# Minibinder design against a Nocardioides DUF6891 protein

A tryptophan sits in one of the helices at the binding site of this target, a DUF6891 domain-containing protein from Nocardioides. Leucines and a proline accompany it, and another helical stretch of the site is rich in glutamate. All structures and outcomes described here were predicted by computation, and none was measured in an experiment.

Target sequence, possibly a single domain of the protein: MTEPDARRRAEDGLRHLARLQVRTGLHPPETVLAELVEAIEVELPGTDPQVLARAWIAAETAALRVEAARWPEVTGHDRLVSALTDLRNRGVAVRAGVADRAAAGRDLDPGELRGVLWFTHPDVWHSLDHGVLEVTLCYPDLTDAAPGDDLLSGVLRVLARHQVPAAFERGRLLLSVTWQARP

Starting binder, a helical design of 68 residues: GLIDEIEALFERLYAAGKRYVARGYKAYKALLKAKRLYKRYLEENPDNPDPEVERKIREFLDKARSYL

Mutations always refer to the binder. Each round modified the reference, meaning the best design up to that point, and was compared with it.

Round 1. Ala22Asn gave a predicted gain. Binder Ala22, at the start of the second helix, had only grazed target Pro122. Asparagine lay against target Thr120 and hydrogen-bonded to it and to Asp123. Its short amide can both donate and accept hydrogen bonds, which probably suited this polar spot. The variant became the reference.

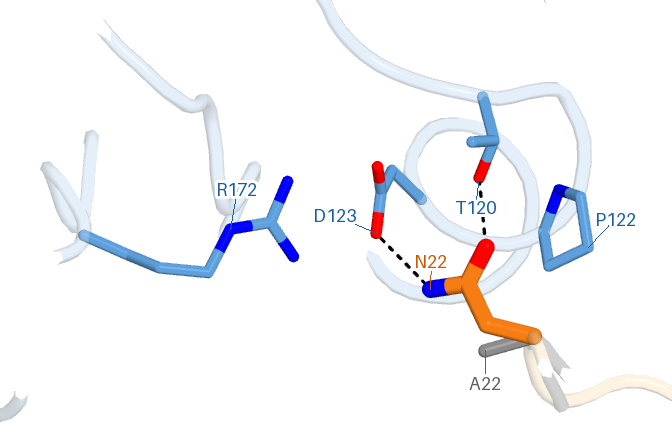
Ala22Asn near target Thr120, Pro122, Asp123 and Arg172, with the old side chain gray, the new one orange and target residues blue. Each close-up shows one of several predicted models, with close polar atoms joined by dashes; the text goes by what most predictions agree on, which may be fewer bonds.

Round 2. Tyr20Leu + Lys35Arg + Arg36Gly + Ser66Gly led to a large predicted loss, and the binder could not be placed reliably. Binder Tyr20, in the loop between the first two helices, had covered target His16, Leu17, Leu20 and Trp125. Binder Arg36 had formed salt bridges with target Glu38 and Glu41. Shrinking that ring and deleting that charge were both plausible causes, and glycine also tends to destabilize helices.

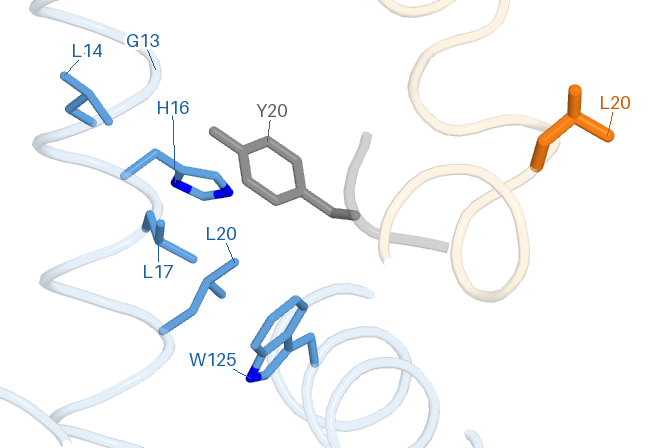
Tyr20Leu, laid onto the earlier design's pose, with target Gly13, His16, Leu17, Leu20 and Trp125.

Round 3. Tyr25Arg + Tyr28Asp + Leu32Val + Arg36Pro produced a large predicted loss, with no dependable complex. All four positions lay along the second helix. Binder Tyr25 had rested against target Pro122 and Trp125, Tyr28 against Glu43, and Leu32 against Ala39 and Val42. Aspartate may have been repelled by Glu43, and proline may have disrupted the helix itself.

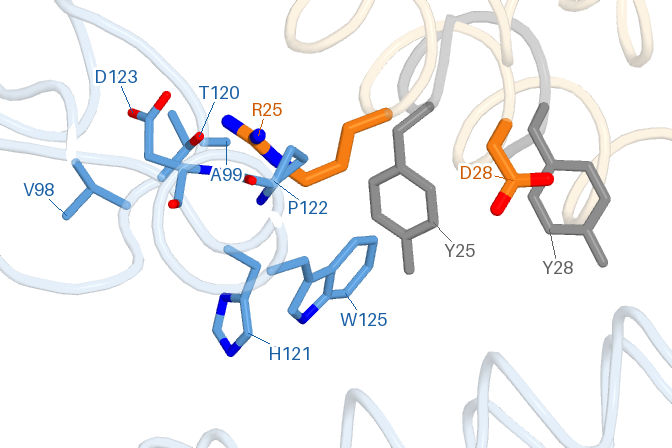
Tyr25Arg and Tyr28Asp, laid onto the earlier design's pose, with target Thr120, Pro122, Asp123 and Trp125.

Round 4. With Tyr14Asp + Val21Arg + Lys26Leu + Tyr28Glu, the predicted loss was large and the binding position uncertain. Binder Tyr14, in the first helix, and Tyr28 had both hydrogen-bonded to target Glu43, so two of its partners became acids likely to repel it. Leucine also could not replace the salt bridge from binder Lys26 to target Asp100.

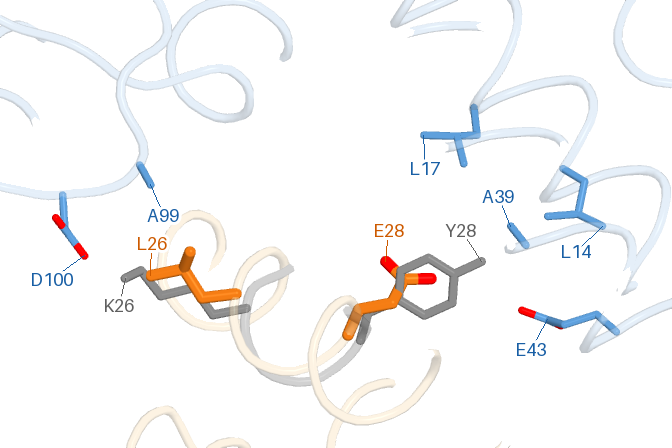
Tyr28Glu and Lys26Leu with target Leu17, Ala39, Glu43, Ala99 and Asp100.

Round 5. Val21Leu + Tyr25Met + Leu32Met + Arg36Lys resulted in a predicted loss. The methionines kept their predecessors' nonpolar contacts, and the binder's first helix added contacts with target Arg9 and Glu43. However, binder Lys36 paired with target Glu38 but not Glu41, and the salt bridges from binder Lys33 and Arg40 disappeared. Lysine lacks arginine's broad charged tip, so weaker pairing with these glutamates may have contributed.

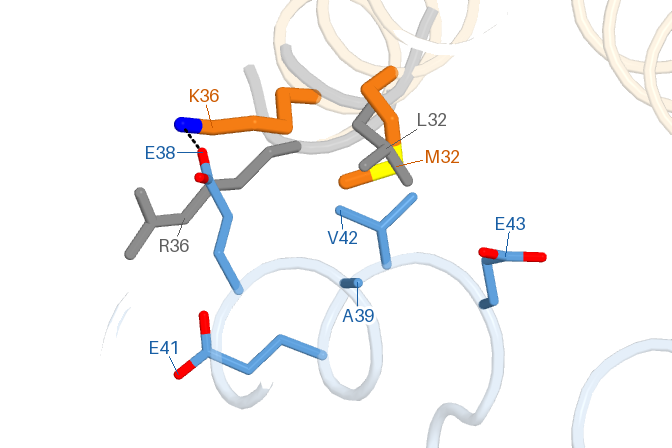
Leu32Met and Arg36Lys with target Glu38, Ala39, Glu41, Val42 and Glu43.

Round 6. Tyr20Ser + Tyr25Ile + Tyr28Leu + Arg36Gln brought a large predicted loss. No trustworthy arrangement of the two proteins emerged. The binder had given up both rings touching target Trp125, the tyrosine bonded to Glu43, and a charge facing Glu38 and Glu41. Serine in particular seemed too small to cover the target leucines, although its effect was not isolated.

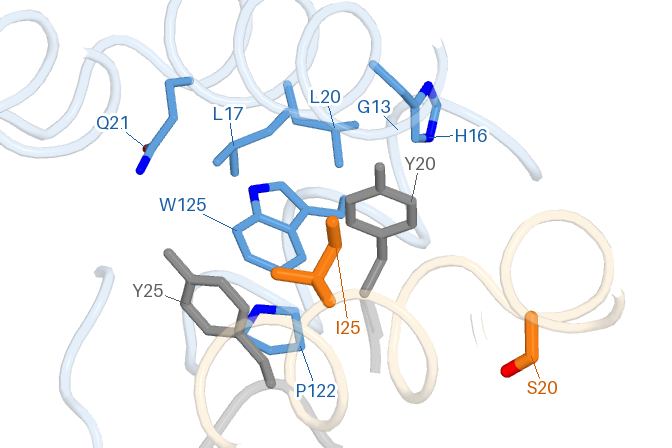
Tyr25Ile and Tyr20Ser with target His16, Leu17, Leu20, Gln21, Pro122 and Trp125.

Round 7. For Tyr20Arg + Tyr25Phe + Lys26Arg + Leu32Glu, the outcome was a large predicted loss without a reliable binding mode. Charges replaced binder Tyr20 and Leu32, both of which had covered largely nonpolar surface. Glutamate looked especially ill-suited to binder position 32, where it would face target Ala39 and Val42 amid the target's own acids.

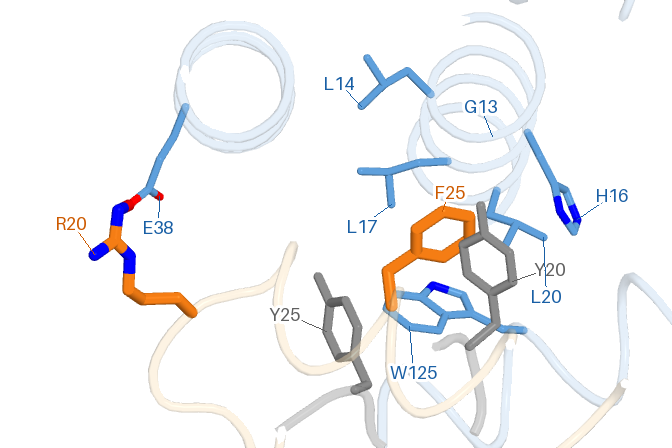
Tyr25Phe and Tyr20Arg with target His16, Leu17, Leu20, Glu38 and Trp125.

Round 8. A large predicted loss followed Arg19Gln + Tyr25Phe + Lys35Phe + Lys39Arg, and the binder's placement was unresolved. Glutamine removed the charge with which binder Arg19, in the loop, had paired with target Glu43. Binder Lys35, beside target Val42, was neutralized too. Less attraction to the acidic surface was a possible explanation, as was removal of the Tyr25 hydroxyl, which had bonded to target Gln21 in the starting design.

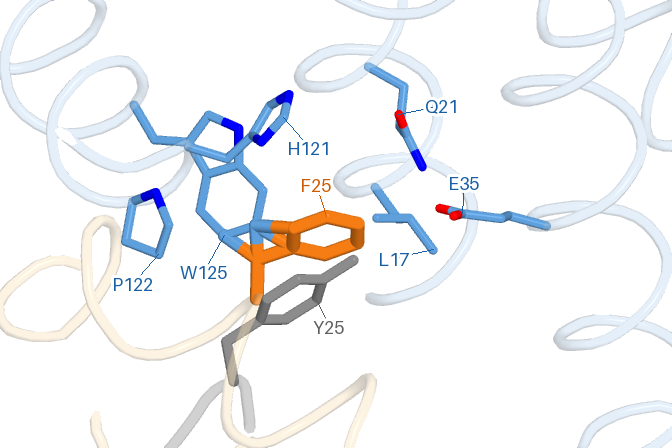
Tyr25Phe with target Leu17, Gln21, Glu35, Pro122 and Trp125.

Round 9. Asn22Ala + Leu32Ile + Arg36Lys + Lys39Arg came out as a predicted loss. Binder Ile32 extended its contacts to target Glu38 and Glu43, while Arg39 met Pro45 and bonded to the backbone of Glu41 and Val42. Against that, alanine gave up the hydrogen bonds to target Thr120 and Asp123, and binder Lys36 again lacked the bridge to Glu41. Given round 1, the return to alanine probably accounted for part of the loss.

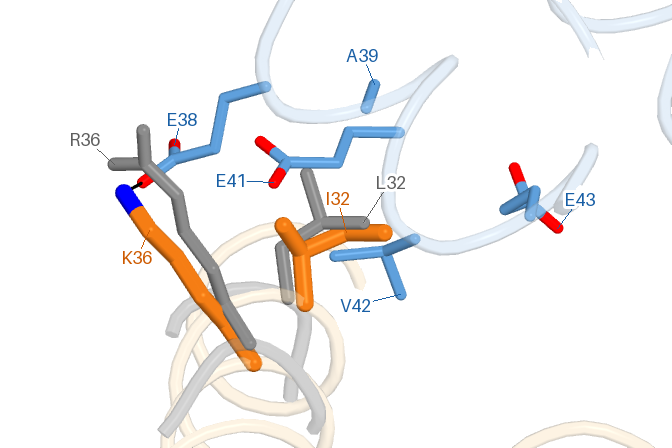
Leu32Ile and Arg36Lys with target Glu38, Ala39, Glu41, Val42 and Glu43.

Round 10. Ala15Arg + Tyr20Phe + Leu32Ile + Lys39Arg yielded a predicted gain. Binder Phe20 gave up tyrosine's hydrogen bond to the target Gly13 backbone but still covered His16, Leu17, Leu20 and Trp125, suggesting that the ring mattered more than the hydroxyl. Binder Ile32 made the wider contacts seen in round 9, now with Asn22 and Arg36 intact. Binder Arg39 reached target Pro45 and the Val42 backbone, whereas Arg15 made no lasting contact. No single mutation could be credited, and all four entered the reference.

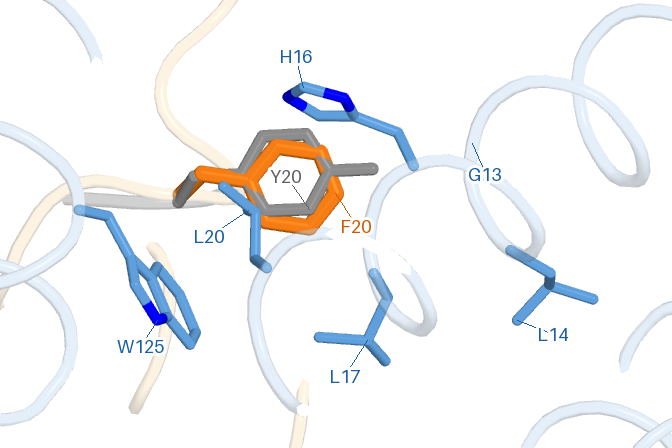
Tyr20Phe with target Gly13, Leu14, His16, Leu17, Leu20 and Trp125.

Round 11. Val21Glu + Tyr28Trp + Leu42Ile + Lys56Glu registered a predicted gain. Like the tyrosine before it, binder Trp28 hydrogen-bonded to target Glu43, but its larger ring also settled against Leu14, Leu17 and Ala39. Binder Glu21 only skimmed target Pro122, and Ile42 and Glu56 had no consistent partners. Tryptophan was therefore the likeliest contributor, though it was not tested alone. This variant became the reference.

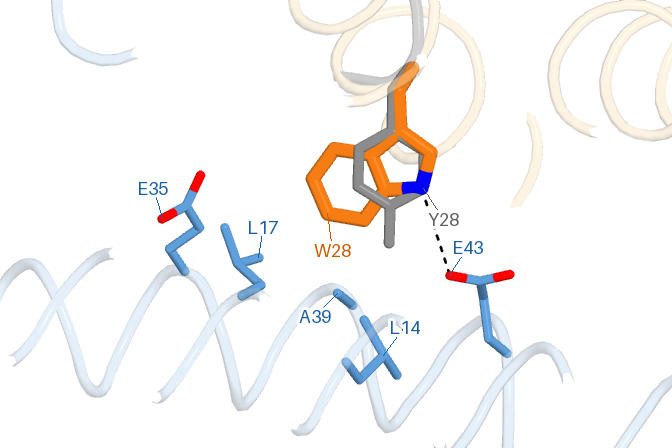
Tyr28Trp with target Leu14, Leu17, Glu35, Ala39 and Glu43.

Round 12. Phe20Leu + Asn22Asp + Ile32Leu + Arg39Lys caused a large predicted loss. Leucine at binder position 20 still touched target Leu20 and Trp125 but no longer His16 or Leu17. Binder Asp22 kept the bond to target Thr120, yet set a negative charge beside Asp123 in place of a hydrogen bond. Binder Lys39 let go of target Val42 and Pro45, and the bridge from binder Arg19 to Glu43 vanished. These conservative-looking swaps apparently weakened several parts of the interface at once.

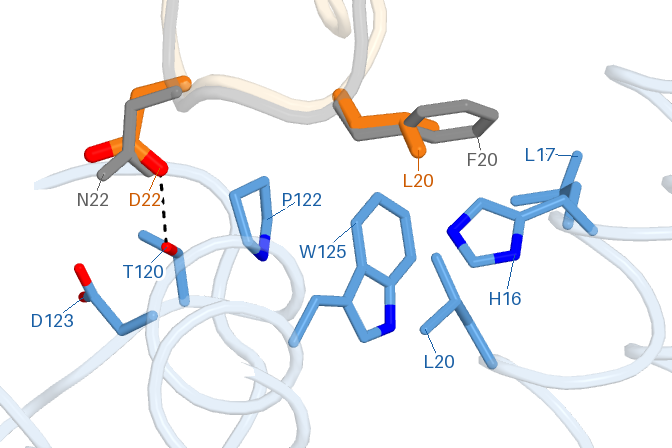
Phe20Leu and Asn22Asp with target His16, Leu17, Leu20, Thr120, Asp123 and Trp125.

Round 13. The result of Glu11Asp + Tyr14Arg + Phe20Arg + Lys26Arg was a predicted loss. Binder Asp11, shorter than glutamate, no longer paired with target Arg9, and Arg14 lost tyrosine's bond to Glu43. Binder Arg20 stayed against target His16, Leu20 and Trp125 but missed Leu17. Binder Arg26 kept a bond to the target Ala99 backbone without the Asp100 salt bridge. Added positive charge evidently did not compensate for a poorer fit.

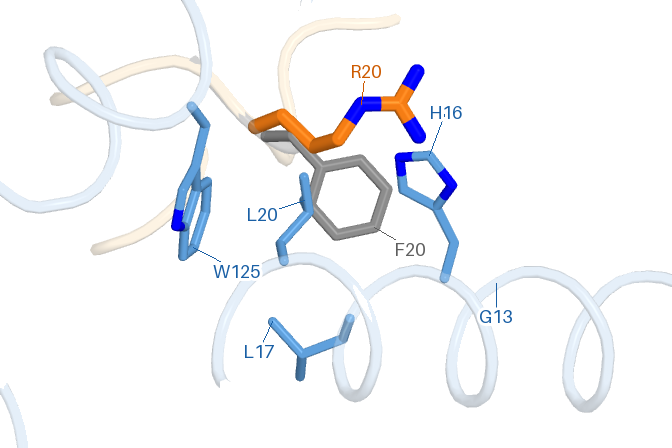
Phe20Arg with target Gly13, His16, Leu17, Leu20 and Trp125.

Round 14. Lys63Glu left the prediction essentially unchanged. This position in the binder's third helix had no lasting target contact with either charge, which probably explained the indifference. Binder Lys33 stopped lying against target Glu38, at no evident cost. The reference kept Lys63.

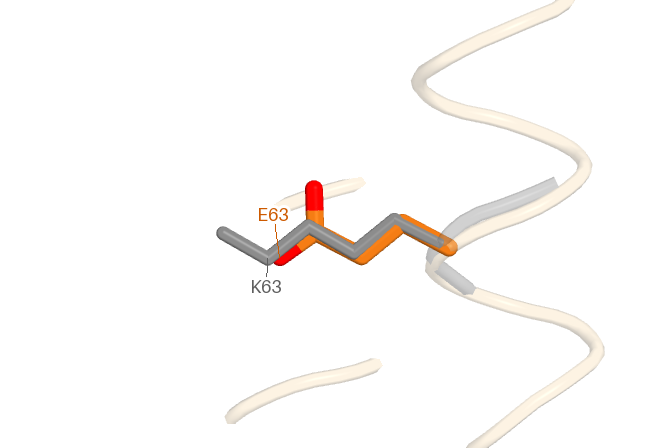
Lys63Glu, with no target residue near enough to be drawn.

Round 15. Glu11Ala + Arg19Ser + Asn22Phe + Lys35Glu incurred a large predicted loss, leaving no credible model of the complex. The first two mutations removed the binder's partners for target Arg9 and Glu43. Phenylalanine could not reproduce asparagine's hydrogen bonds to target Thr120 and Asp123, and binder Glu35 would face an already acidic stretch. Any of these could have contributed.

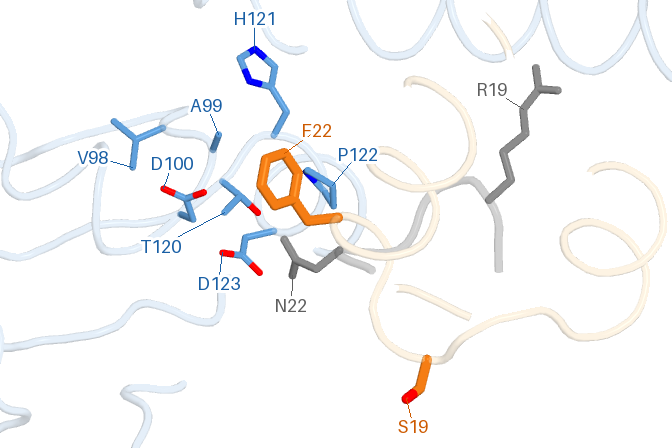
Asn22Phe and Arg19Ser, laid onto the earlier design's pose, with target Asp100, Thr120, Pro122 and Asp123.

Round 16. Tyr14Asp + Phe20Met + Glu21Thr + Lys35Glu showed a large predicted loss, and the binder found no convincing position. Acids replaced binder Tyr14, which had bonded to target Glu43, and Lys35, which had lain against Val42. Repulsion from the nearby glutamates was plausible, and flexible methionine may also have been a poor substitute for the ring against target Trp125.

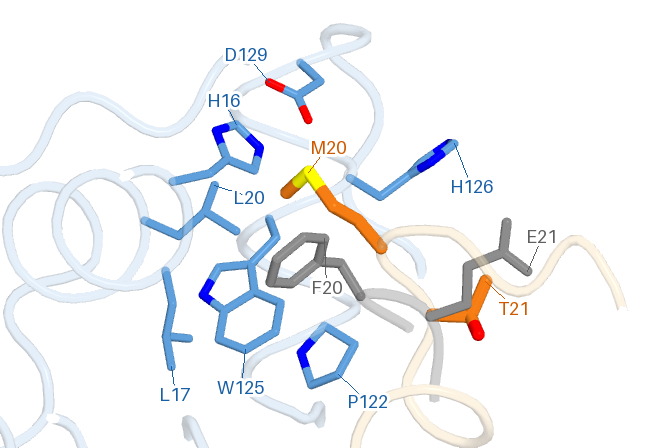
Phe20Met and Glu21Thr, laid onto the earlier design's pose, with target His16, Leu17, Leu20, Pro122 and Trp125.

Round 17. Phe10Lys + Tyr14Glu + Glu21Met + Arg36His ended in a predicted loss. Binder Lys10 and Lys35 formed new salt bridges with target Glu43, but Tyr14's bond to it was gone, as were those of binder Arg19 and Trp28. Binder Glu7 also came close to that like charge. Binder His36, shorter than arginine and usually neutral, touched target Val42 without pairing with Glu38 or Glu41. The new bridges seemingly did not make up for those lost.

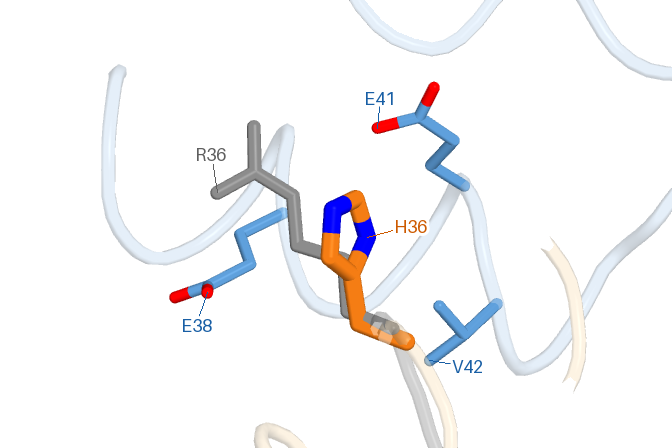
Arg36His with target Glu38, Glu41 and Val42.

The best design overall came from round 11 and carried Ala15Arg + Tyr20Phe + Val21Glu + Ala22Asn + Tyr28Trp + Leu32Ile + Lys39Arg + Leu42Ile + Lys56Glu. It represented a large predicted gain over the start, with a confidently modelled interface.

Final binder: GLIDEIEALFERLYRAGKRFENRGYKAWKALIKAKRLYRRYIEENPDNPDPEVEREIREFLDKARSYL

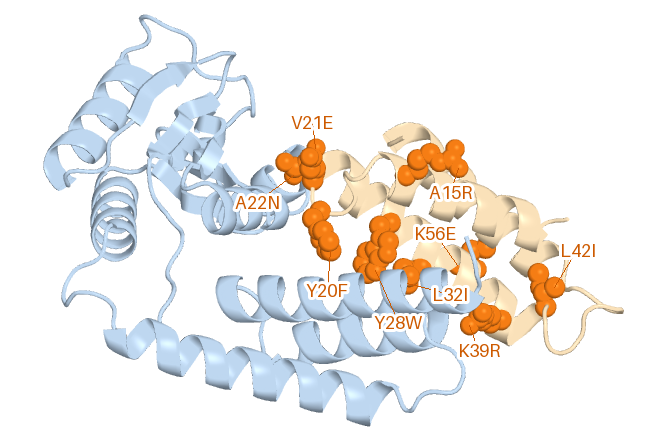
The whole final complex, with the target pale blue, the binder pale orange and side chains that differ from the start shown as orange spheres.

The predictions favored a binder whose loop and second helix combined aromatic and nonpolar contacts with well-placed polar groups. Binder position 20 did best with an aromatic ring over target His16, Leu17, Leu20 and Trp125. The best design also had Tyr25 against target Pro122 and Trp125, Trp28 reaching Leu14 and Leu17 while bonding to Glu43, and Ile32 over Ala39 and Val42. A small neutral amide at binder position 22, facing target Thr120 and Asp123, was the only gain traced to a single mutation.

Around these, the predictions favored binder Arg36, Lys33 and Arg40 opposite target Glu38 and Glu41, Arg19 and Tyr14 at Glu43, and Arg39 near the Val42 backbone. Binder Lys26 paired with target Asp100, and Glu11 with Arg9. The predictions disfavored variants with acids at binder positions 14, 22, 28, 32 or 35, a nonaromatic residue at 20, or any tested replacement of Tyr25 or Arg36. Those mutations always came in combinations, so their individual costs remained uncertain.